# Tuning an antibody against a stress-response A/B barrel protein

The target is a stress-response A/B barrel domain-containing protein from the fungal group leotiomyceta.

Target sequence: MTLVHIVLFKFRSDVTQEHKQKFVSELKTLKSLPSVKNGRLIVGGPSVTDPIERSKGFEISLLSYHENQDALAEYQASDEHHRVTSTYMFPFKEDLVRFDFEVDPEDEYMCAFPISKTA

Starting antibody Fv: VH: QVQLQQSGPRLVRPSQTLSLTCAISGDSITTGSVYWSWIRQSPSRGLEWLGRTFYDEEWYNDYAVSVKSRITVNPDTSRNQFTLQLNSVTPEDTALYYCARLSIVLGGPATLVFDYWGQGTLVTVSS VL: QSALTQPASVSGSPGQSITISCTGTSSDGERYDFLNWYQQHPDKAPKVLLYEVKPYDSGVSSRFSGSKSGNTASLTISGLQAEDQADYHCSSIATKEPLVFGGGTKLTVL

Modelled complex:
Amino acid sequence: MTLVHIVLFKFRSDVTQEHKQKFVSELKTLKSLPSVKNGRLIVGGPSVTDPIERSKGFEISLLSYHENQDALAEYQASDEHHRVTSTYMFPFKEDLVRFDFEVDPEDEYMCAFPISKTA
Amino acid sequence: QVQLQQSGPRLVRPSQTLSLTCAISGDSITTGSVYWSWIRQSPSRGLEWLGRTFYDEEWYNDYAVSVKSRITVNPDTSRNQFTLQLNSVTPEDTALYYCARLSIVLGGPATLVFDYWGQGTLVTVSS
Amino acid sequence: QSALTQPASVSGSPGQSITISCTGTSSDGERYDFLNWYQQHPDKAPKVLLYEVKPYDSGVSSRFSGSKSGNTASLTISGLQAEDQADYHCSSIATKEPLVFGGGTKLTVL
């Protein structure tokens, strides 16, 4: 079973690009948590949507894979996750969009893509 | 001007609960982007962050590993204050206790600073 | 608890420069970020001195400066004055805790 966790982040307008880059690097450290299915945690940004206004000011996204809702709860309750979100996100965010869904059984095979080294 | 005013008993017996209150003026306890924090200081340990509460659509807490099993920080929005409860105290919990506001500073790598502190409450744990 | 190591005391004469170090141990803080420095005079609450390596506001003398490299941050006080006699505390974010303080350094101006 696979649960997909999606978060879009919008920052206060006076937050620097340096801070946002630090936040991205910190989020990427969370891929090593055992509650993240197969280490699959992707952080993306800036948005390449054209026109960019369709991104509605959200500029960083996280997509992660978890075995189920219990694994997502374990991920969110971890000390590592709490440190990252409370230190680099909460005081600086303007808004978040969260969307979590269980993958339909007939689509589960599409979540089993190979992990490759970056060349 | 933000001011933090502490109150609570200064003598607590071992195994009892230490309870302190921090009243906020010049700011709201639900102000975004800040944390309401408890810190203690002793000669043997220096400054020791204990925990914090903060509001983001609902109330959240963070606690230091060393006290996580014994601590509760509670907001009270109706009185614009927050409390510290530390259960099962021992003489090692004797310290000068501070409440403080942790807020953001922008420019370069963003950081958090304790910009306003309460006056401090020396709590002695003794039989 | 995780340790930020500061010297217990330092001393200097008026007009000298001194440096106070704050070092995270490799065992508990693979990374240490957002180091701040606080000054505390006797019987007073700490007051923020530096955020990262910069003075917090215009009330902080330019004689105070900071640096950081790896898991070490430093506070330098140039042109020591009698009023600089105080305790100095560093703070940081550690791997599993959102906030830790160093053990503090007592500065004596001779």

The site combines helical residues, including H19, K22, H82 and S86 through F90, with loop residues such as D14, P91, F92 and K93. Antibody residues are marked heavy or light and numbered sequentially along each chain; unmarked residues are the target's.

All structures and binding changes here are computed, not measured. Each step mutates the running best, initially the starting Fv, and is compared with it.

## Step 1: heavy F54→K, light A94→D

Problem: What happens when two nonpolar side chains become charged?

Solution: Predicted affinity falls sharply. Heavy F54 rests against F90, and the light A94 backbone hydrogen-bonds to R83. The mutant cannot be placed reliably, so lost aromatic packing is only a possible cause.

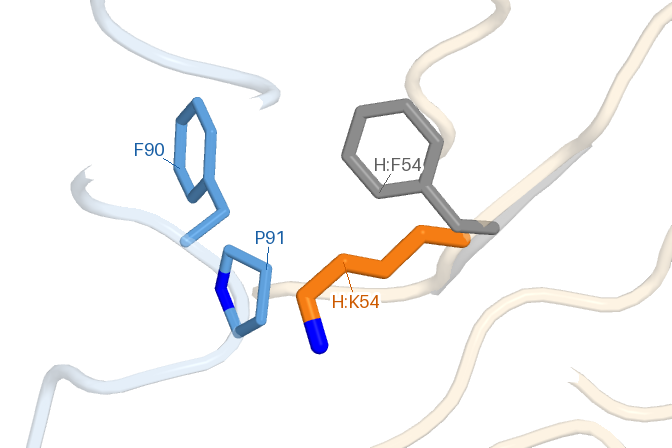
Heavy F54→K near F90 and P91, with the old side chain gray, the new one orange and target residues blue. Only one of the repeated predictions is pictured each time, with dashes for its possible hydrogen bonds; the text follows the consensus of the predictions, so the two can differ.

## Step 2: heavy R52→G, L106→I, G108→N; light D33→E

Problem: How do removing an arginine and lengthening an acid combine with two CDR-H3 mutations?

Solution: This is a much poorer predicted binder. Heavy R52 normally hydrogen-bonds to S86, which glycine has no side chain to do. Light D33 pairs with K22 and hydrogen-bonds to Y88; glutamate may overshoot them, though the new geometry is uncertain.

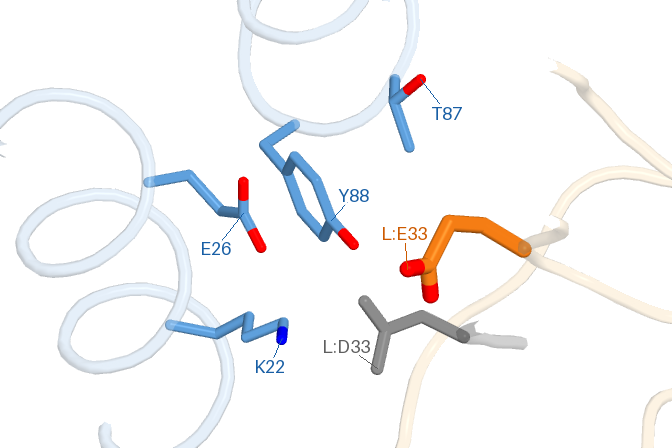
Light D33→E beside K22, E26, T87 and Y88.

## Step 3: heavy Y35→H, G108→R, L112→Y; light D33→T

Problem: Does a bulkier CDR-H3 work alongside mutations in both CDR1 loops?

Solution: The set is predicted to be strongly deleterious. Heavy Y35 and heavy L112 both start against P91, and threonine cannot keep light D33's salt bridge to K22. Without a dependable mutant structure, the cause stays open.

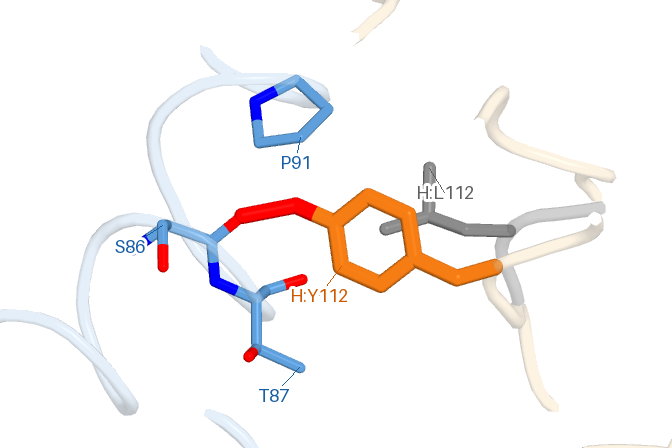
Heavy L112→Y near S86, T87 and P91.

## Step 4: heavy F54→L, G107→V; light D33→Y, E97→W

Problem: What if two light-chain acids turn aromatic while the heavy chain gains aliphatic residues?

Solution: Predicted affinity drops steeply. The ring facing F90 and the charge facing K22 both disappear. Either could matter, but the model settles on no clear arrangement.

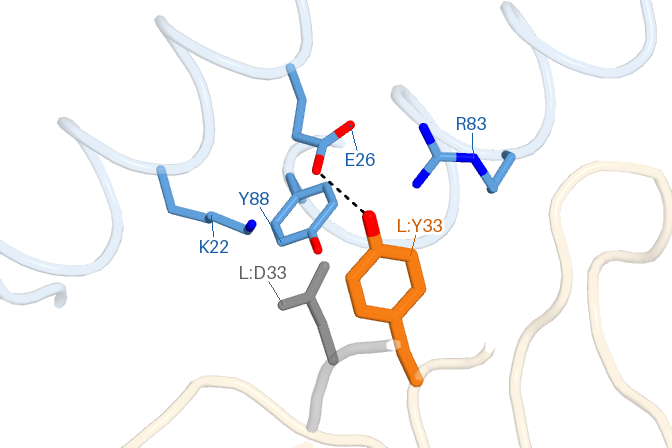
Light D33→Y among K22, E26, R83 and Y88.

## Step 5: heavy S33→T, Y55→A, D56→E; light R31→K

Problem: How do three conservative swaps and a trimmed tyrosine fare?

Solution: Predicted affinity falls. Originally, heavy S33 hydrogen-bonds to R12 and the P91 backbone, heavy D56 pairs with K93, and light R31 with E26. Such bonds depend on reach as well as chemistry, though their fate here is unresolved.

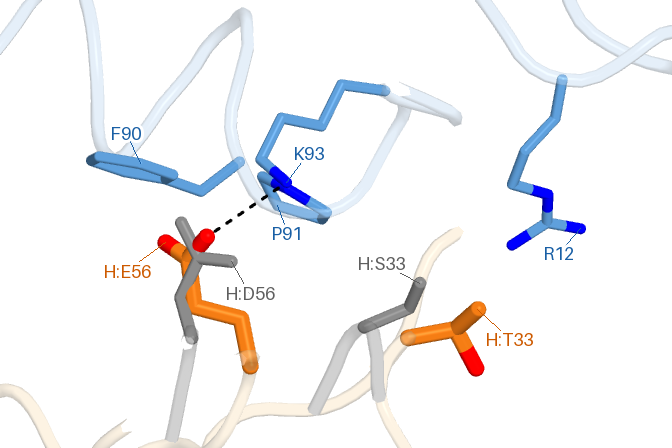
Heavy D56→E and S33→T with R12, F90, P91 and K93.

## Step 6: heavy L106→F, A110→V

Problem: Does CDR-H3 benefit from larger hydrophobic residues?

Solution: The pair is predicted to be about neutral and is not kept. Heavy F106 reaches R12, D14 and V15, where leucine only grazes D14. Heavy V110 keeps F92 but loses H19, while heavy Y35's packing and heavy R52's hydrogen bond at S86 vanish. Gains and losses may cancel.

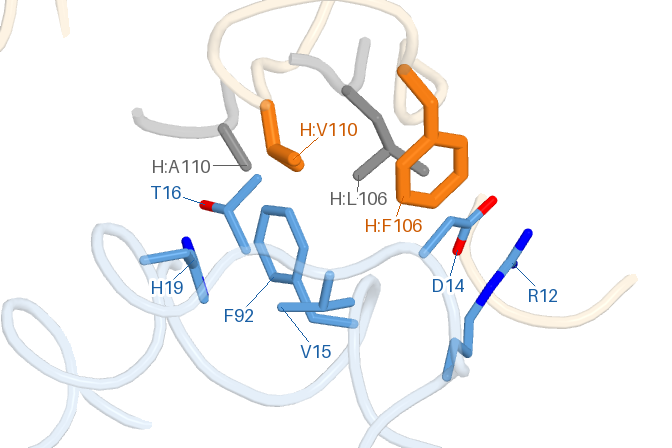
Heavy A110→V and L106→F near R12, D14, V15, H19 and F92.

## Step 7: heavy I104→P, L106→T

Problem: What do a proline and a small polar residue do in that loop?

Solution: Predicted affinity rises greatly, and this becomes the running best. Heavy P104 retains isoleucine's contacts with P91 and F92, and heavy T106 settles against D14. Heavy S33 loses its P91 hydrogen bond and heavy Y35 its S86 packing, so contacts alone hardly explain the gain. Proline may hold the loop in a useful shape, and threonine may suit an acidic neighbor better than leucine does.

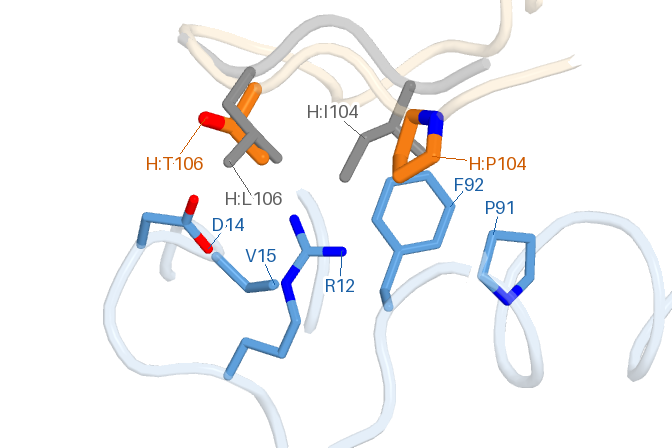
Heavy I104→P and L106→T with R12, D14, V15, P91 and F92.

## Step 8: heavy Y35→F, Y55→L, Y60→W; light F34→W

Problem: How does the interface respond to reshuffled aromatics?

Solution: The result is a better predicted binder, and all four mutations join the running best. Light W34 keeps T87 and Y88 while its larger ring reaches H19 and F92. Heavy W60 newly meets H82. Heavy F35 gives up a hydrogen bond to the S86 backbone but still covers F90 and P91, and heavy L55 remains peripheral.

Elsewhere, heavy E57 gains a salt bridge with R98, and light I93 eases off T87. Broader aromatic packing plausibly helps, though no mutation is tested alone.

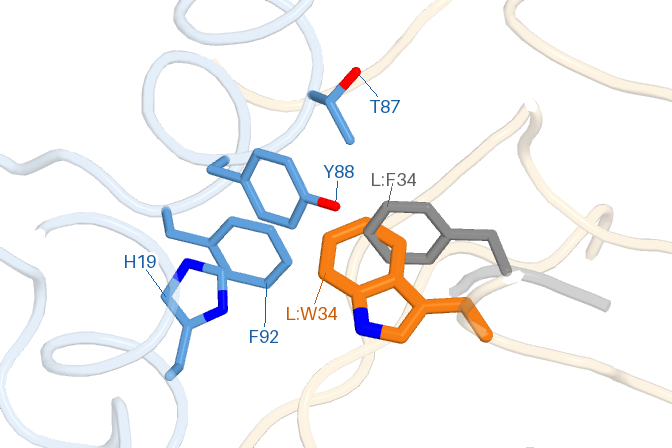
Light F34→W among H19, T87, Y88 and F92.

## Step 9: heavy R52→L, light W34→L

Problem: Can leucine stand in for arginine and tryptophan?

Solution: Predicted affinity plunges. Heavy L52 cannot hydrogen-bond to S86, and light L34 merely brushes T87, leaving H19, Y88 and F92. Leucine seems too short for either role.

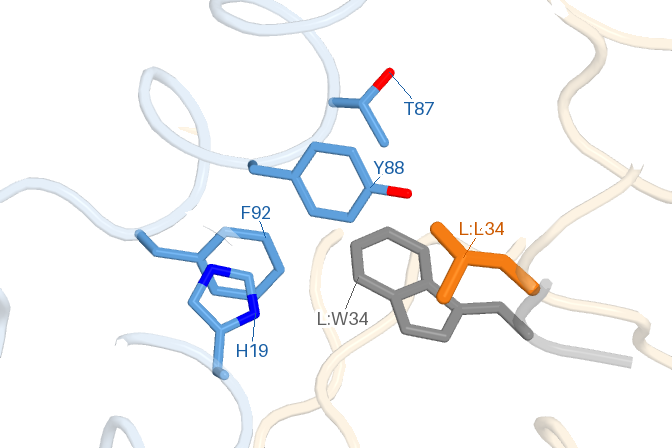
Light W34→L facing H19, T87, Y88 and F92.

## Step 10: heavy F54→M, D56→Q, G107→T, A110→Y

Problem: What follows from reworking CDR-H2 and CDR-H3 together?

Solution: A far poorer predicted binder emerges. Heavy M54 loses the ring's hold on H82, S86 and F90, heavy Q56 loses the K93 salt bridge, and heavy Y110 keeps H19 but not F92. Unmutated residues also lose contacts with F90, S86 and D14, suggesting a wider disturbance.

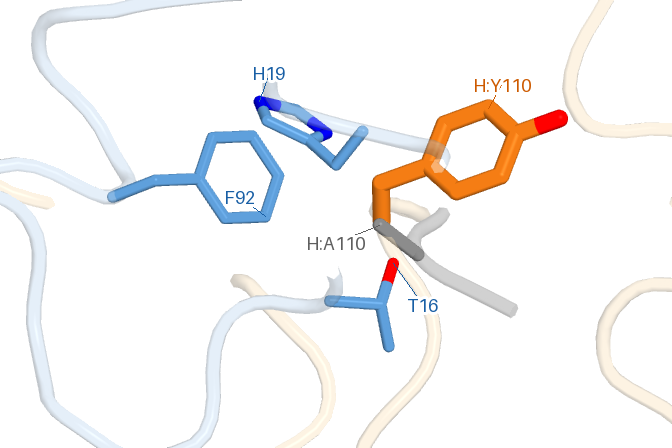
Heavy A110→Y near T16, H19 and F92.

## Step 11: heavy S33→V, F35→Y, W60→R, T106→F

Problem: What if the tyrosine returns, with mutations in all three heavy loops?

Solution: The combination is predicted to be highly deleterious. Heavy Y35 regains its backbone hydrogen bond to S86, and heavy F106 spreads across R12, D14, V15 and F92. However, heavy R60 leaves H82, heavy R52 loses its S86 bond, and light D33 its K22 salt bridge. These losses apparently outweigh the added packing.

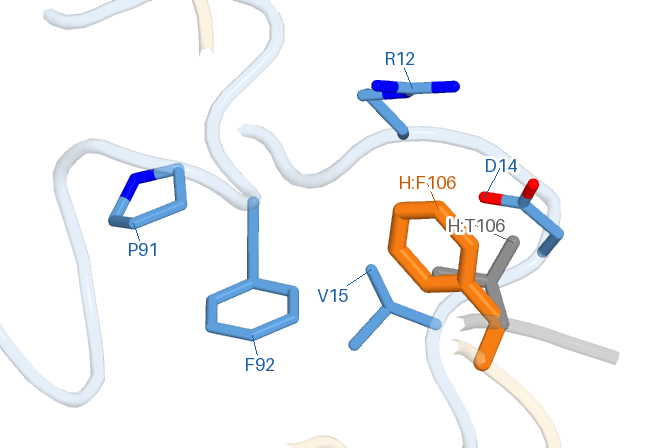
Heavy T106→F beside R12, D14, V15, P91 and F92.

## Step 12: heavy G32→V, V34→M, P104→Q, T106→H

Problem: Is there room for larger residues in CDR-H1 and CDR-H3?

Solution: Predicted affinity falls a long way. Heavy G32 and V34 only skim the target, whereas heavy P104 lies against P91 and F92, and heavy T106 against D14. Crowding or a looser loop could be responsible, but the mutant's placement is too uncertain to tell.

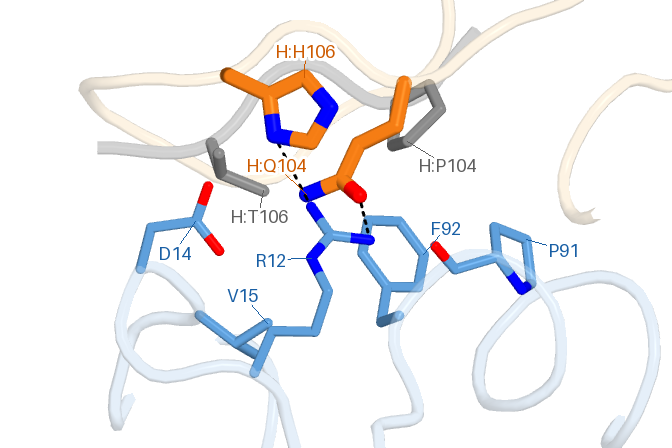
Heavy P104→Q and T106→H with R12, D14, V15, P91 and F92.

## Step 13: heavy E57→A, light I93→Q

Problem: How does dropping an acid and adding an amide balance out?

Solution: The trade gives a much poorer predicted binder. Light Q93 gains packing and a hydrogen bond at T87, but heavy A57 cannot pair with R98. That salt bridge may be worth more, or glutamine may be costly to pull out of water.

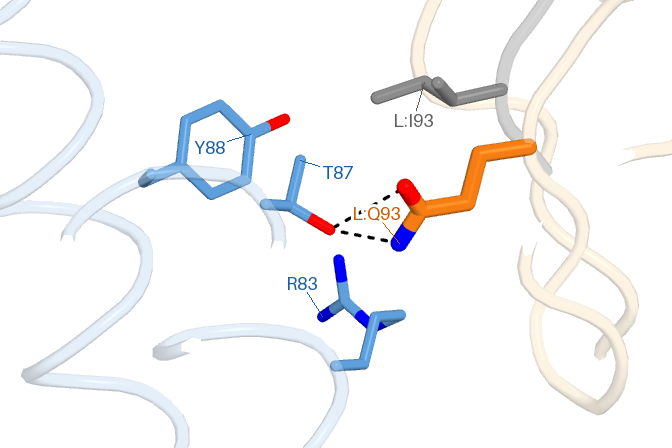
Light I93→Q near R83, T87 and Y88.

## Step 14: heavy R52→L, T106→A

Problem: What happens when two polar contacts turn nonpolar?

Solution: Predicted affinity declines sharply. Heavy L52 again loses the S86 hydrogen bond, and heavy A106 scarcely reaches D14. Every step replacing heavy R52 fares badly, which suggests it matters, although other mutations always accompany it.

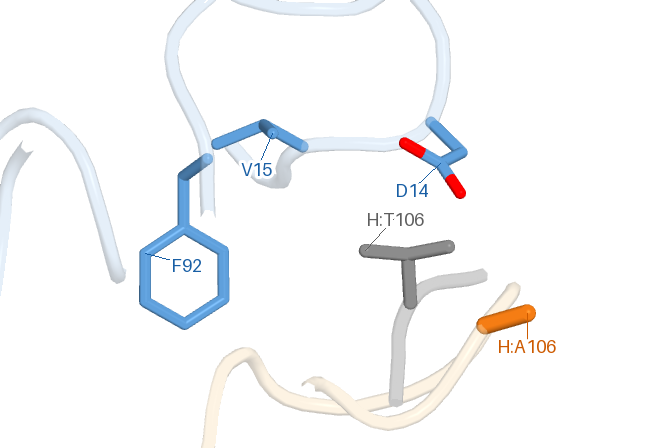
Heavy T106→A beside D14, V15 and F92.

## Step 15: heavy G32→F, S33→I

Problem: Does hydrophobic bulk suit CDR-H1?

Solution: The pair is predicted to be severely deleterious. Heavy F32 gains contact with K93, and heavy I33 meets P91 as serine does. The contacts do not explain the loss; strain from replacing glycine is one possibility.

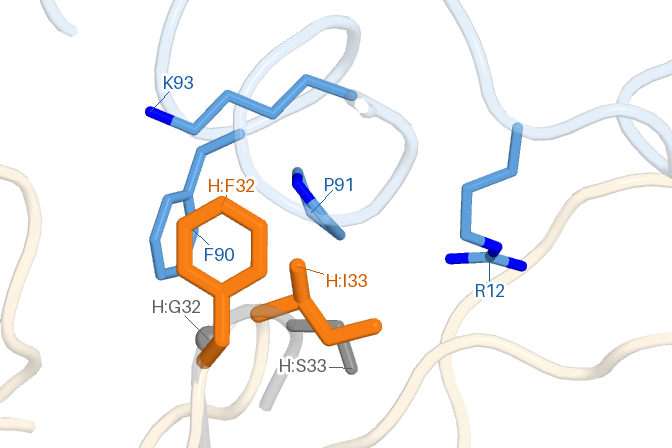
Heavy S33→I and G32→F with R12, F90, P91 and K93.

## Step 16: heavy T111→F, L112→M

Problem: How do phenylalanine and methionine fit further along CDR-H3?

Solution: They make a poorer predicted binder. Heavy F111 still only grazes F92, and heavy M112 keeps P91 and F92. Yet heavy P104 slips off P91 and light W34 off H19, so the new side chains may displace their neighbors.

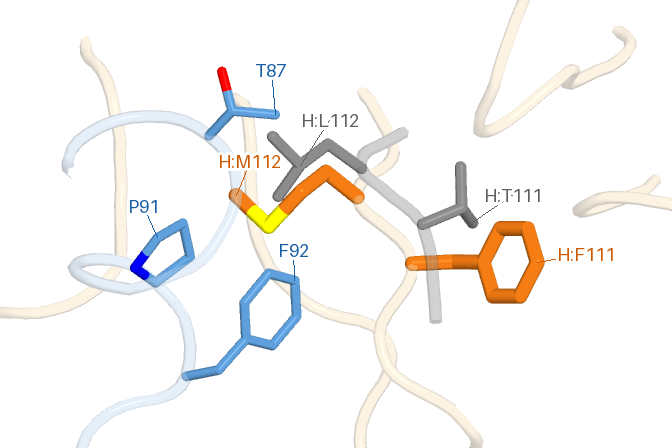
Heavy L112→M and T111→F near T87, P91 and F92.

## The design with heavy Y35→F, Y55→L, Y60→W, I104→P, L106→T and light F34→W

The overall best comes from step 8 and includes the mutations of step 7. It is a far better predicted binder than the start, with a confidently modelled interface.

Final sequence: VH: QVQLQQSGPRLVRPSQTLSLTCAISGDSITTGSVFWSWIRQSPSRGLEWLGRTFLDEEWWNDYAVSVKSRITVNPDTSRNQFTLQLNSVTPEDTALYYCARLSPVTGGPATLVFDYWGQGTLVTVSS VL: QSALTQPASVSGSPGQSITISCTGTSSDGERYDWLNWYQQHPDKAPKVLLYEVKPYDSGVSSRFSGSKSGNTASLTISGLQAEDQADYHCSSIATKEPLVFGGGTKLTVL

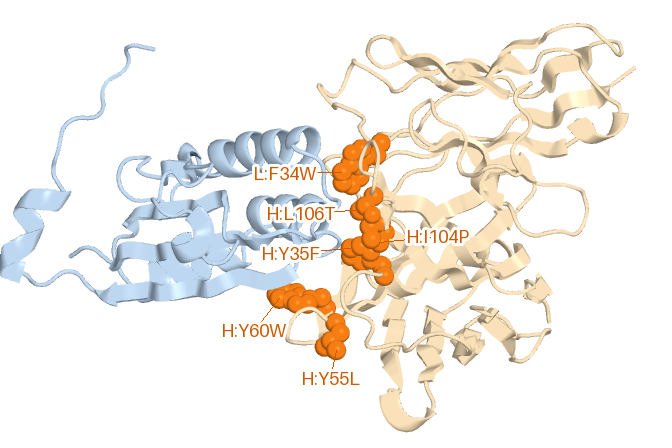
The final complex, with the target pale blue, the binder pale orange and mutated side chains as orange spheres.

## What this target wants

The predictions favor nonpolar cover over F90, P91 and F92: rings at heavy 35 and 54, with heavy P104, A110 and L112 alongside. They also favor tryptophan at light 34, spanning H19, T87, Y88 and F92, tryptophan at heavy 60 against H82, and a small polar threonine at heavy 106 beside D14.

Around that core, they favor keeping heavy R52 for S86 and acids opposite the target's positive charges: heavy D56 for K93, heavy E57 for R98 and light D33 for K22.

They disfavor giving up those partners or adding bulk at heavy 32, 33 and 111, even when new contacts appear. Because the mutations come in groups, each single-position preference remains an inference.